# Tuning a minibinder against EngB

We start with an 80-residue minibinder that lies against a largely helical surface of its target, the GTP-binding protein EngB from Chryseobacterium.

The target sequence, possibly a single domain: MINEEKLKKSITAIHDLLIKIKIMTVNNSSHLEMYNLIDDLEYLPLLILEQEDRTDIFNDALKDLCEKHNFLDVIKKYENG

The starting binder: SPKKMTKKQLKQLLEDIMKNYPDLSEDAKKAFDEAKSKIDDDDVSYDELFELILEIAEKVNDPGVLINLAIILYLFAMKN

Backbone model:
């Protein structure tokens, strides 16, 4: 069972990192796909904050977003190894 | 079903990032190497590992590397 308070703290820390990356990629057309991925990744915690026990749903959504934006390096390694 | 990320998987993911992004600064390489060494410590907690990844991110200025680290952090947070 996931500790809700710990999960919220972790999501907040990850969100801060995503904002940093978003700032780094804004207004740079060579980074457009990364910016769009970040924009979608910020949405993911909304899927889980109101419902406990959704790790599978979150992981599937994360994978789908990475595939959508052609960013699979981490997901491929995680699944295979 | 949820897949638990092991310390071995985390170490391999960090190594793969270093291979895919060979232009990392020396400070970033050192931070990656320090994290990999601490993963081998049997007493290291998952909370400590989460913070180590955040520390690596502080040393990195490449958005592609940072996105990989953010994805690892998401996967890691969901397994604890």
């Amino acid at each position: 069972m996931i500790n809700e308070e710990k999960l919220k703290k972790s999501i907040t820390a990850i969100h801060d990192l995503l904002i940093k990356i978003k700032i780094m990629t804004v207004n740079n057309s060579s980074h457009l796909e990364m910016y769009n991925l970040i924009d979608d990744l910020e949405y993911l915690p909304l899927l889980i904050l109101e419902q406990e026990d959704r790790t599978d749903i979150f992981n599937d959504a994360l994978k789908d977003l990475c595939e959508k934006h052609n960013f699979l390096d981490v997901i491929k390694k995680y699944e295979n190894g | 079903s949820p897949k638990k990320m092991t310390k071995k998987q985390l170490k391999q993911l960090l190594e793969d990032i270093m291979k895919n992004y060979p232009d990392l600064s020396e400070d970033a390489k050192k931070a990656f190497d320090e994290a990999k060494s601490k993963i081998d410590d049997d007493d290291v907690s998952y909370d400590e590992l989460f913070e180590l990844i955040l520390e690596i991110a502080e040393k990195v200025n490449d958005p592609g590397v940072l996105i990989n680290l953010a994805i690892i952090l998401y996967l890691f947070a969901m397994k604890n």

All structures here are predicted, and every outcome is computed from them rather than measured.

The binder's fourth helix sets Ile67, Ile71, Tyr74 and Leu75 against a mostly hydrophobic target face. Its third helix runs past target Ile14 and Leu17, and its first meets target Lys77 and Tyr78. Each round mutates the best binder so far, which we call the reference.

## Round 1: D62L/L73K

Asp62, in a loop, only grazes target Met24, while Leu73 in helix 4 rests on target Ile14. With both replaced, computed binding goes down sharply, and no reliable pose emerges. A charge beside isoleucine may be costly, but this pair cannot tell us which mutation is responsible.

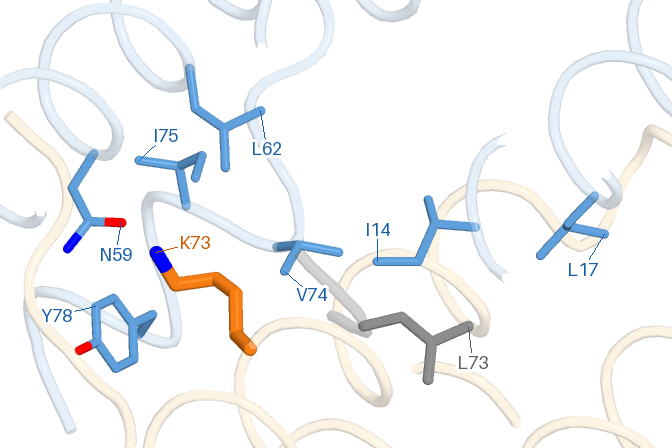
L73K is overlaid on the earlier pose, with the old side chain gray, the new one orange and target residues, including Ile14 and Leu17, blue. Throughout, dashed lines are the polar contacts of just the one model drawn; the text counts only contacts that most of the models share.

## Round 2: P2S

Pro2, in the opening loop, touches target Thr55 and Asp56. With serine, the ranking hardly moves, so we keep the reference. Serine finds no lasting partner, suggesting that those contacts contribute little.

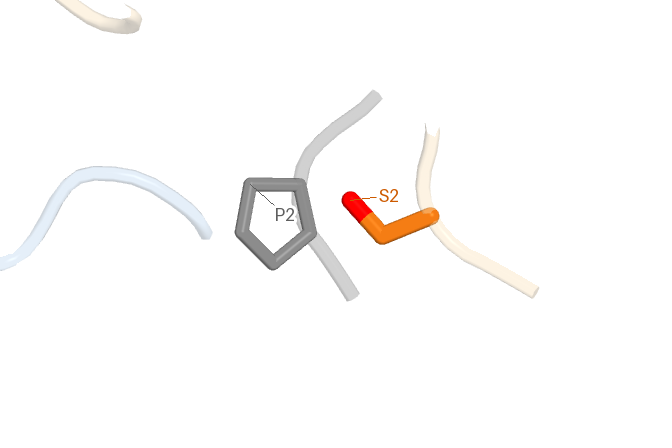
P2S is shown with the old binder laid onto the new pose and no target residue near enough to draw.

## Round 3: V60Y

The loop residue Val60 just brushes target Lys20. Tyrosine leaves predicted affinity about level and is not kept. A backbone hydrogen bond to target Lys20 appears, while binder Tyr74 loses target Leu62, perhaps an even trade.

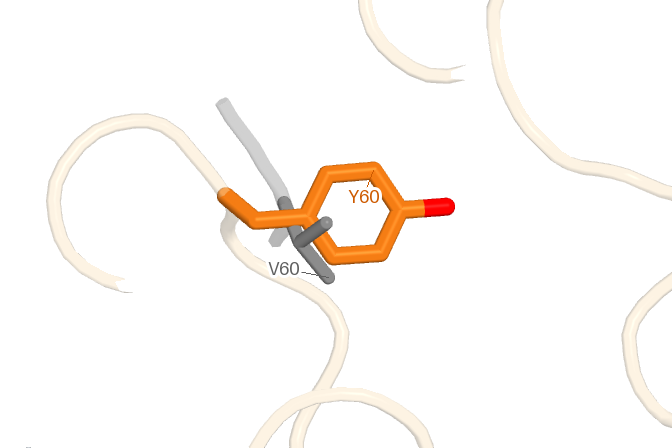
V60Y is shown with no target residue within drawing distance.

## Round 4: I67V/N68R

In helix 4, Ile67 touches target Ile21, Met34, Ile38 and Phe71, and Asn68 meets target Phe71 and Val74. The double mutant ranks higher and becomes the reference.

Val67 keeps those partners except Ile21. Arg68 retains the asparagine's contacts and adds a salt bridge to target Asp73. Arginine can lay its long stem across nonpolar groups while reaching a carboxylate, a plausible explanation, although neither mutation is tested alone.

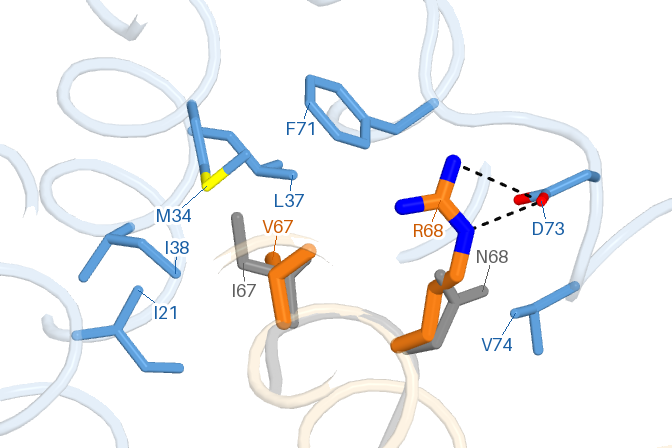
I67V/N68R appears among target residues including Ile21, Met34, Ile38, Phe71 and Asp73.

## Round 5: P63E/L75I

Also in helix 4, Pro63 sits against target Met24, Thr25, His31 and Met34, and Leu75 against target Leu62, Ile75 and Tyr78. Predicted affinity falls, and we drop the pair.

Glu63 hydrogen-bonds to target His31 and the Thr25 backbone but loses Met34, while the new isoleucine misses target Ile75. Lost hydrophobic packing at either site may outweigh the polar gains.

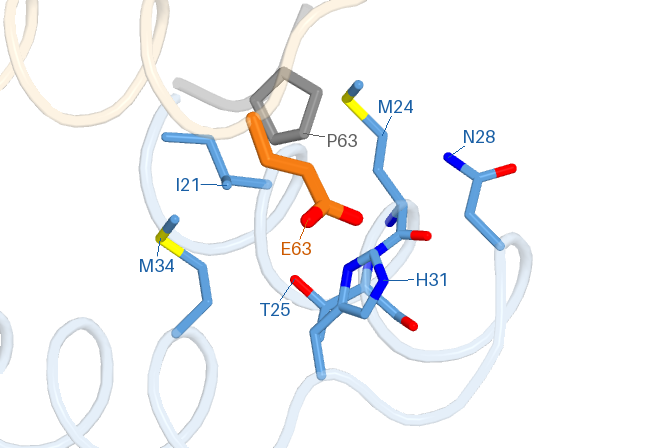
P63E is drawn with target residues including Met24, Thr25, His31 and Met34.

## Round 6: L73I

Now Leu73, which leans on target Ile14, changes on its own. The variant ranks far worse and cannot be placed with confidence. Isoleucine is just as hydrophobic but branches nearer the backbone, so shape probably matters here.

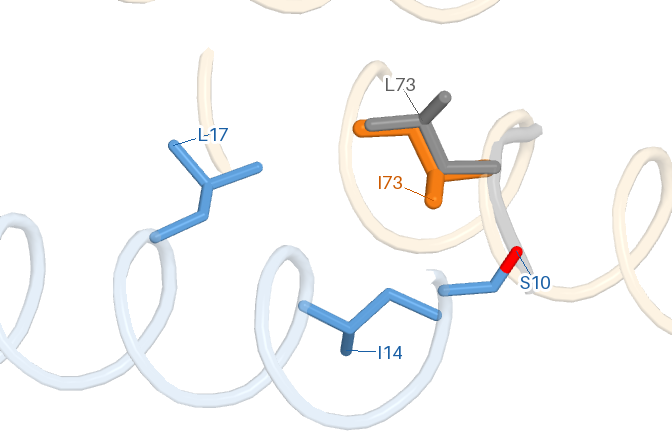
L73I is shown beside target Ser10, Ile14 and Leu17.

## Round 7: Q9S/L66W

Gln9 in helix 1 hydrogen-bonds to the backbone of target Tyr78 and touches Gly81. Leu66 in helix 4 lies against target Leu17, Lys20, Ile21 and Met24. Together, the mutations are predicted to diminish binding greatly, leaving no trustworthy pose. Serine may be too short, tryptophan too bulky, or both.

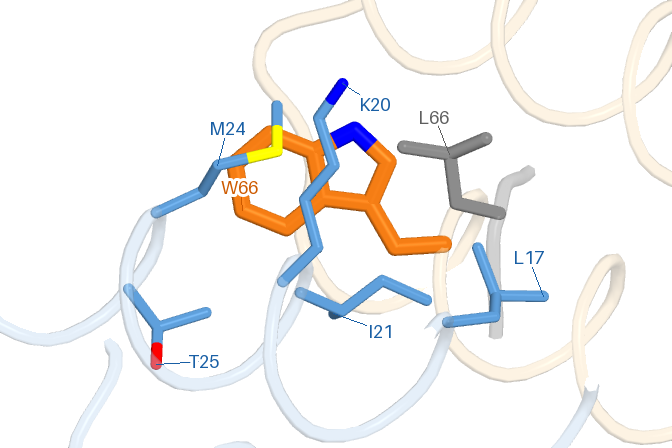
L66W appears with target Leu17, Lys20, Ile21, Met24 and Thr25.

## Round 8: L54E

Leu54 in helix 3 contacts target Ala13. With glutamate, computed binding goes down steeply. The new side chain scarcely reaches that alanine, and binder Arg68 stops packing against target Asp73. A carboxylate is probably a poor match for this nonpolar spot.

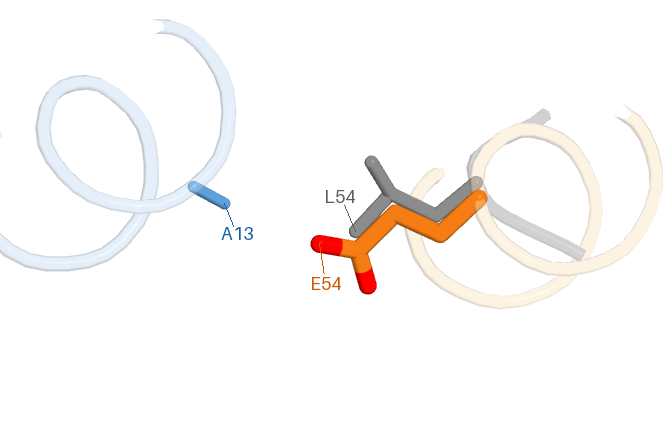
L54E is shown next to target Ala13.

## Round 9: M78F

At the end of helix 4, Met78 touches target Thr55 and Phe58, with a backbone hydrogen bond to the threonine. The variant ranks about the same, and the reference stays. The ring keeps target Phe58 and reaches Leu7, Ile11 and Ile48, but gives up Thr55, so gains and losses may cancel.

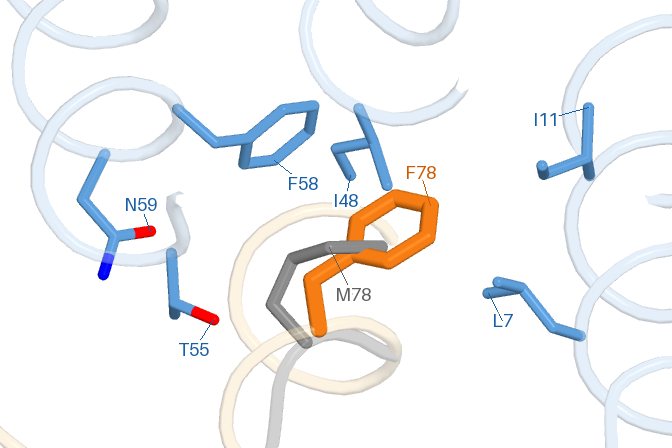
M78F is drawn with target residues including Leu7, Ile11, Ile48, Thr55 and Phe58.

## Round 10: F50Y

Phe50 in helix 3 covers target Ser10 and Ile14. Predicted affinity falls sharply with tyrosine, and the binder's placement becomes uncertain. The only addition is a hydroxyl, which may lack room or a hydrogen-bonding partner.

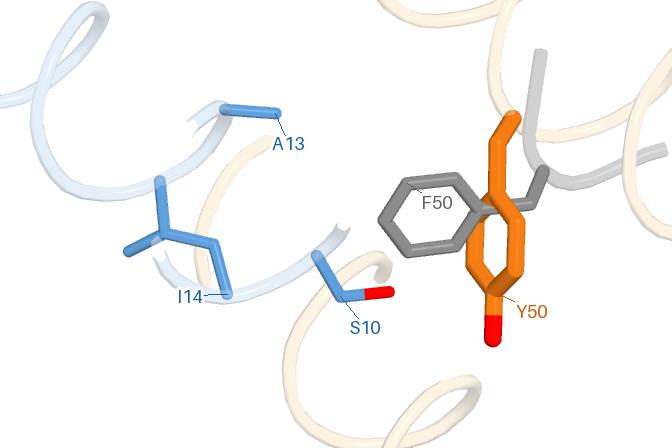
F50Y appears alongside target Ser10, Ala13 and Ile14.

## Round 11: L54S

We return to Leu54 and its contact with target Ala13. The serine variant ranks much lower, without a dependable pose. Since both a charged and a small polar residue fare badly, hydrophobic bulk seems important, possibly for the binder's own fold as well.

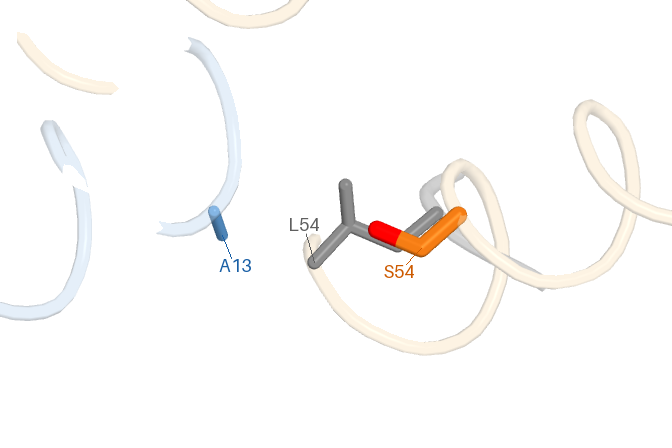
L54S is shown with target Ala13.

## Round 12: A57I

Ala57 in helix 3 touches target Leu17 and makes a backbone hydrogen bond to target Lys20. Isoleucine is predicted to diminish binding substantially. It still meets the leucine, but the hydrogen bond disappears, as does one from binder Val60 to the same lysine. A branched side chain may keep the helices from approaching closely.

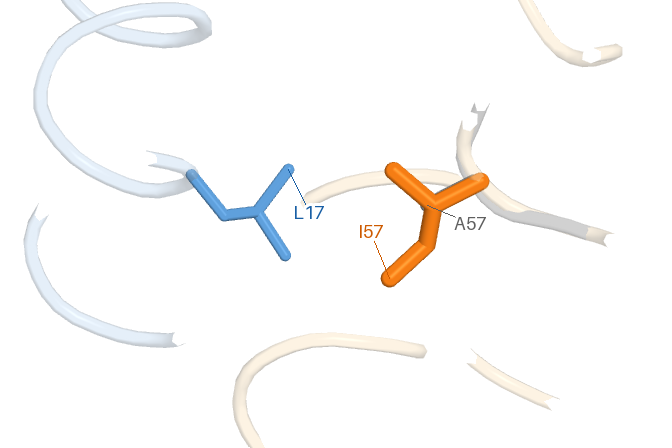
A57I is drawn beside target Leu17.

## Round 13: I71V

Midway along helix 4, Ile71 contacts target Cys66 and Val74. Computed binding is essentially unchanged with valine, so isoleucine stays. Val71 keeps both partners and adds target Leu62 and Ile75, while binder Leu66 loses target Leu17. The interface seems able to settle around the smaller residue.

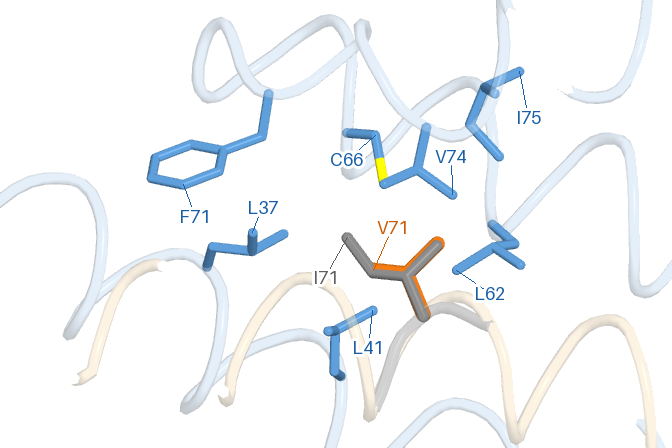
I71V appears among target residues including Leu62, Cys66, Val74 and Ile75.

## Round 14: K79N

Lys79, in the loop after helix 4, rests against target Thr55. With asparagine, predicted affinity rises sharply, and K79N joins I67V/N68R in the reference.

Asn79 hydrogen-bonds to target Asn59 and Tyr78. Its short amide can both donate and accept, which probably helps fasten this end of the binder. Elsewhere, binder Tyr46 gains contact with target Ile2 and a hydrogen bond to target Ser10, so a wider adjustment may contribute.

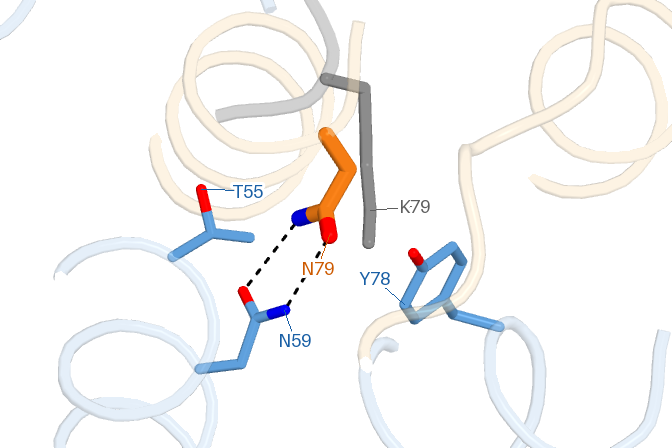
K79N is shown with target Thr55, Asn59 and Tyr78.

## Round 15: L54E

In this reference, Leu54 only skims target Ala13. The glutamate variant ranks worse and is set aside. Its own contact remains marginal, but binder Tyr46 loses target Ile2, and binder Val67 loses target Ile21 and Ile38. This suggests that leucine supports the interface indirectly.

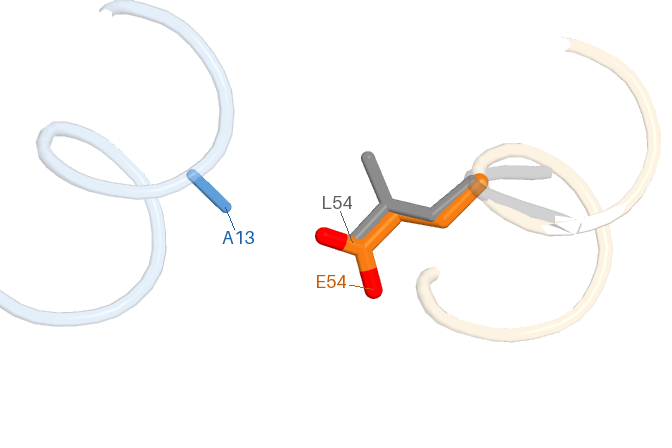
L54E is drawn near target Ala13.

## Round 16: M78F

Met78 now touches target Leu7, Arg54 and Phe58, with its backbone hydrogen bond to target Thr55. Computed binding goes up with phenylalanine, and we carry it forward.

The ring lies against target Leu7, Ile11 and Phe58, and this time the hydrogen bond survives. The binder's neighboring Asn79 may hold the helix end so that aromatic packing no longer costs that bond.

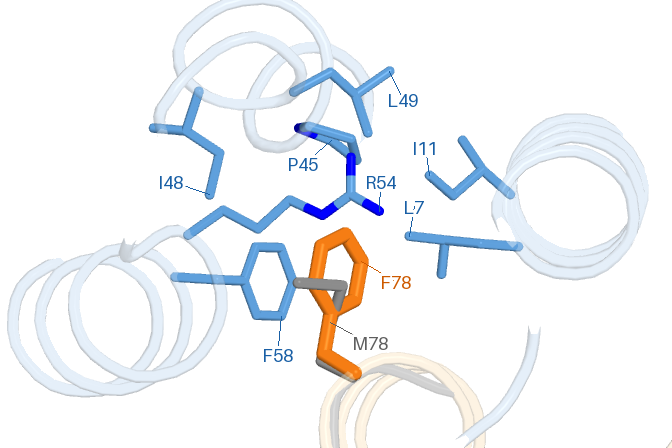
M78F appears with target residues including Leu7, Ile11, Arg54 and Phe58.

## Round 17: M5W

Met5, in the opening loop, lies on target Tyr78. The tryptophan variant ranks far lower and is discarded. Trp5 adds target Val74, but binder Gln9 and Leu13 both lose their packing against target Tyr78. The large ring may crowd out its neighbors.

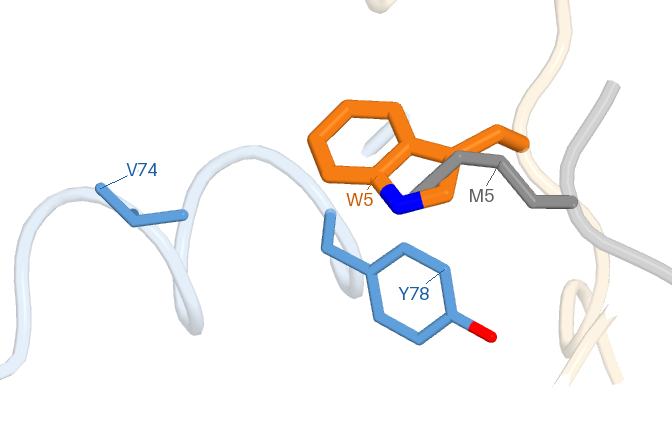
M5W is shown beside target Val74 and Tyr78.

## I67V/N68R/M78F/K79N

The best design comes from round 16 and ranks far higher than the start, with a confidently predicted interface.

Its sequence: SPKKMTKKQLKQLLEDIMKNYPDLSEDAKKAFDEAKSKIDDDDVSYDELFELILEIAEKVNDPGVLVRLAIILYLFAFNN

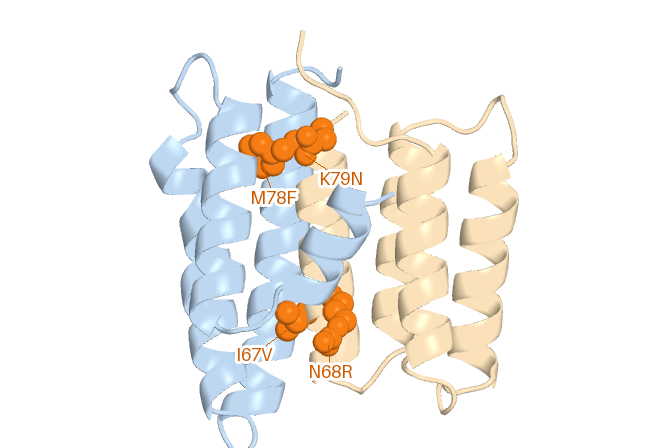
The whole final complex shows the target in pale blue, the binder in pale orange and the side chains of I67V/N68R/M78F/K79N as orange spheres.

So what does this target want? The predictions favor a hydrophobic face on binder helix 4, built from Pro63, Leu66, Val67, Ile71, Leu73, Tyr74 and Leu75. Position 71 tolerates valine, whereas position 73 appears to need leucine's shape. Phenylalanine at 78 suits the patch around target Leu7, Ile11 and Phe58, though its advantage appears only with binder Asn79 present.

Around that core, the predictions favor well-placed polar groups: above all an amide at binder position 79 for target Asn59 and Tyr78, and possibly arginine at 68 for target Asp73. On binder helix 3, they prefer phenylalanine at 50, leucine at 54 and a small alanine at 57.

They argue against a hydroxyl on the ring at binder position 50, polar residues at 54, and extra bulk at 5 or 57.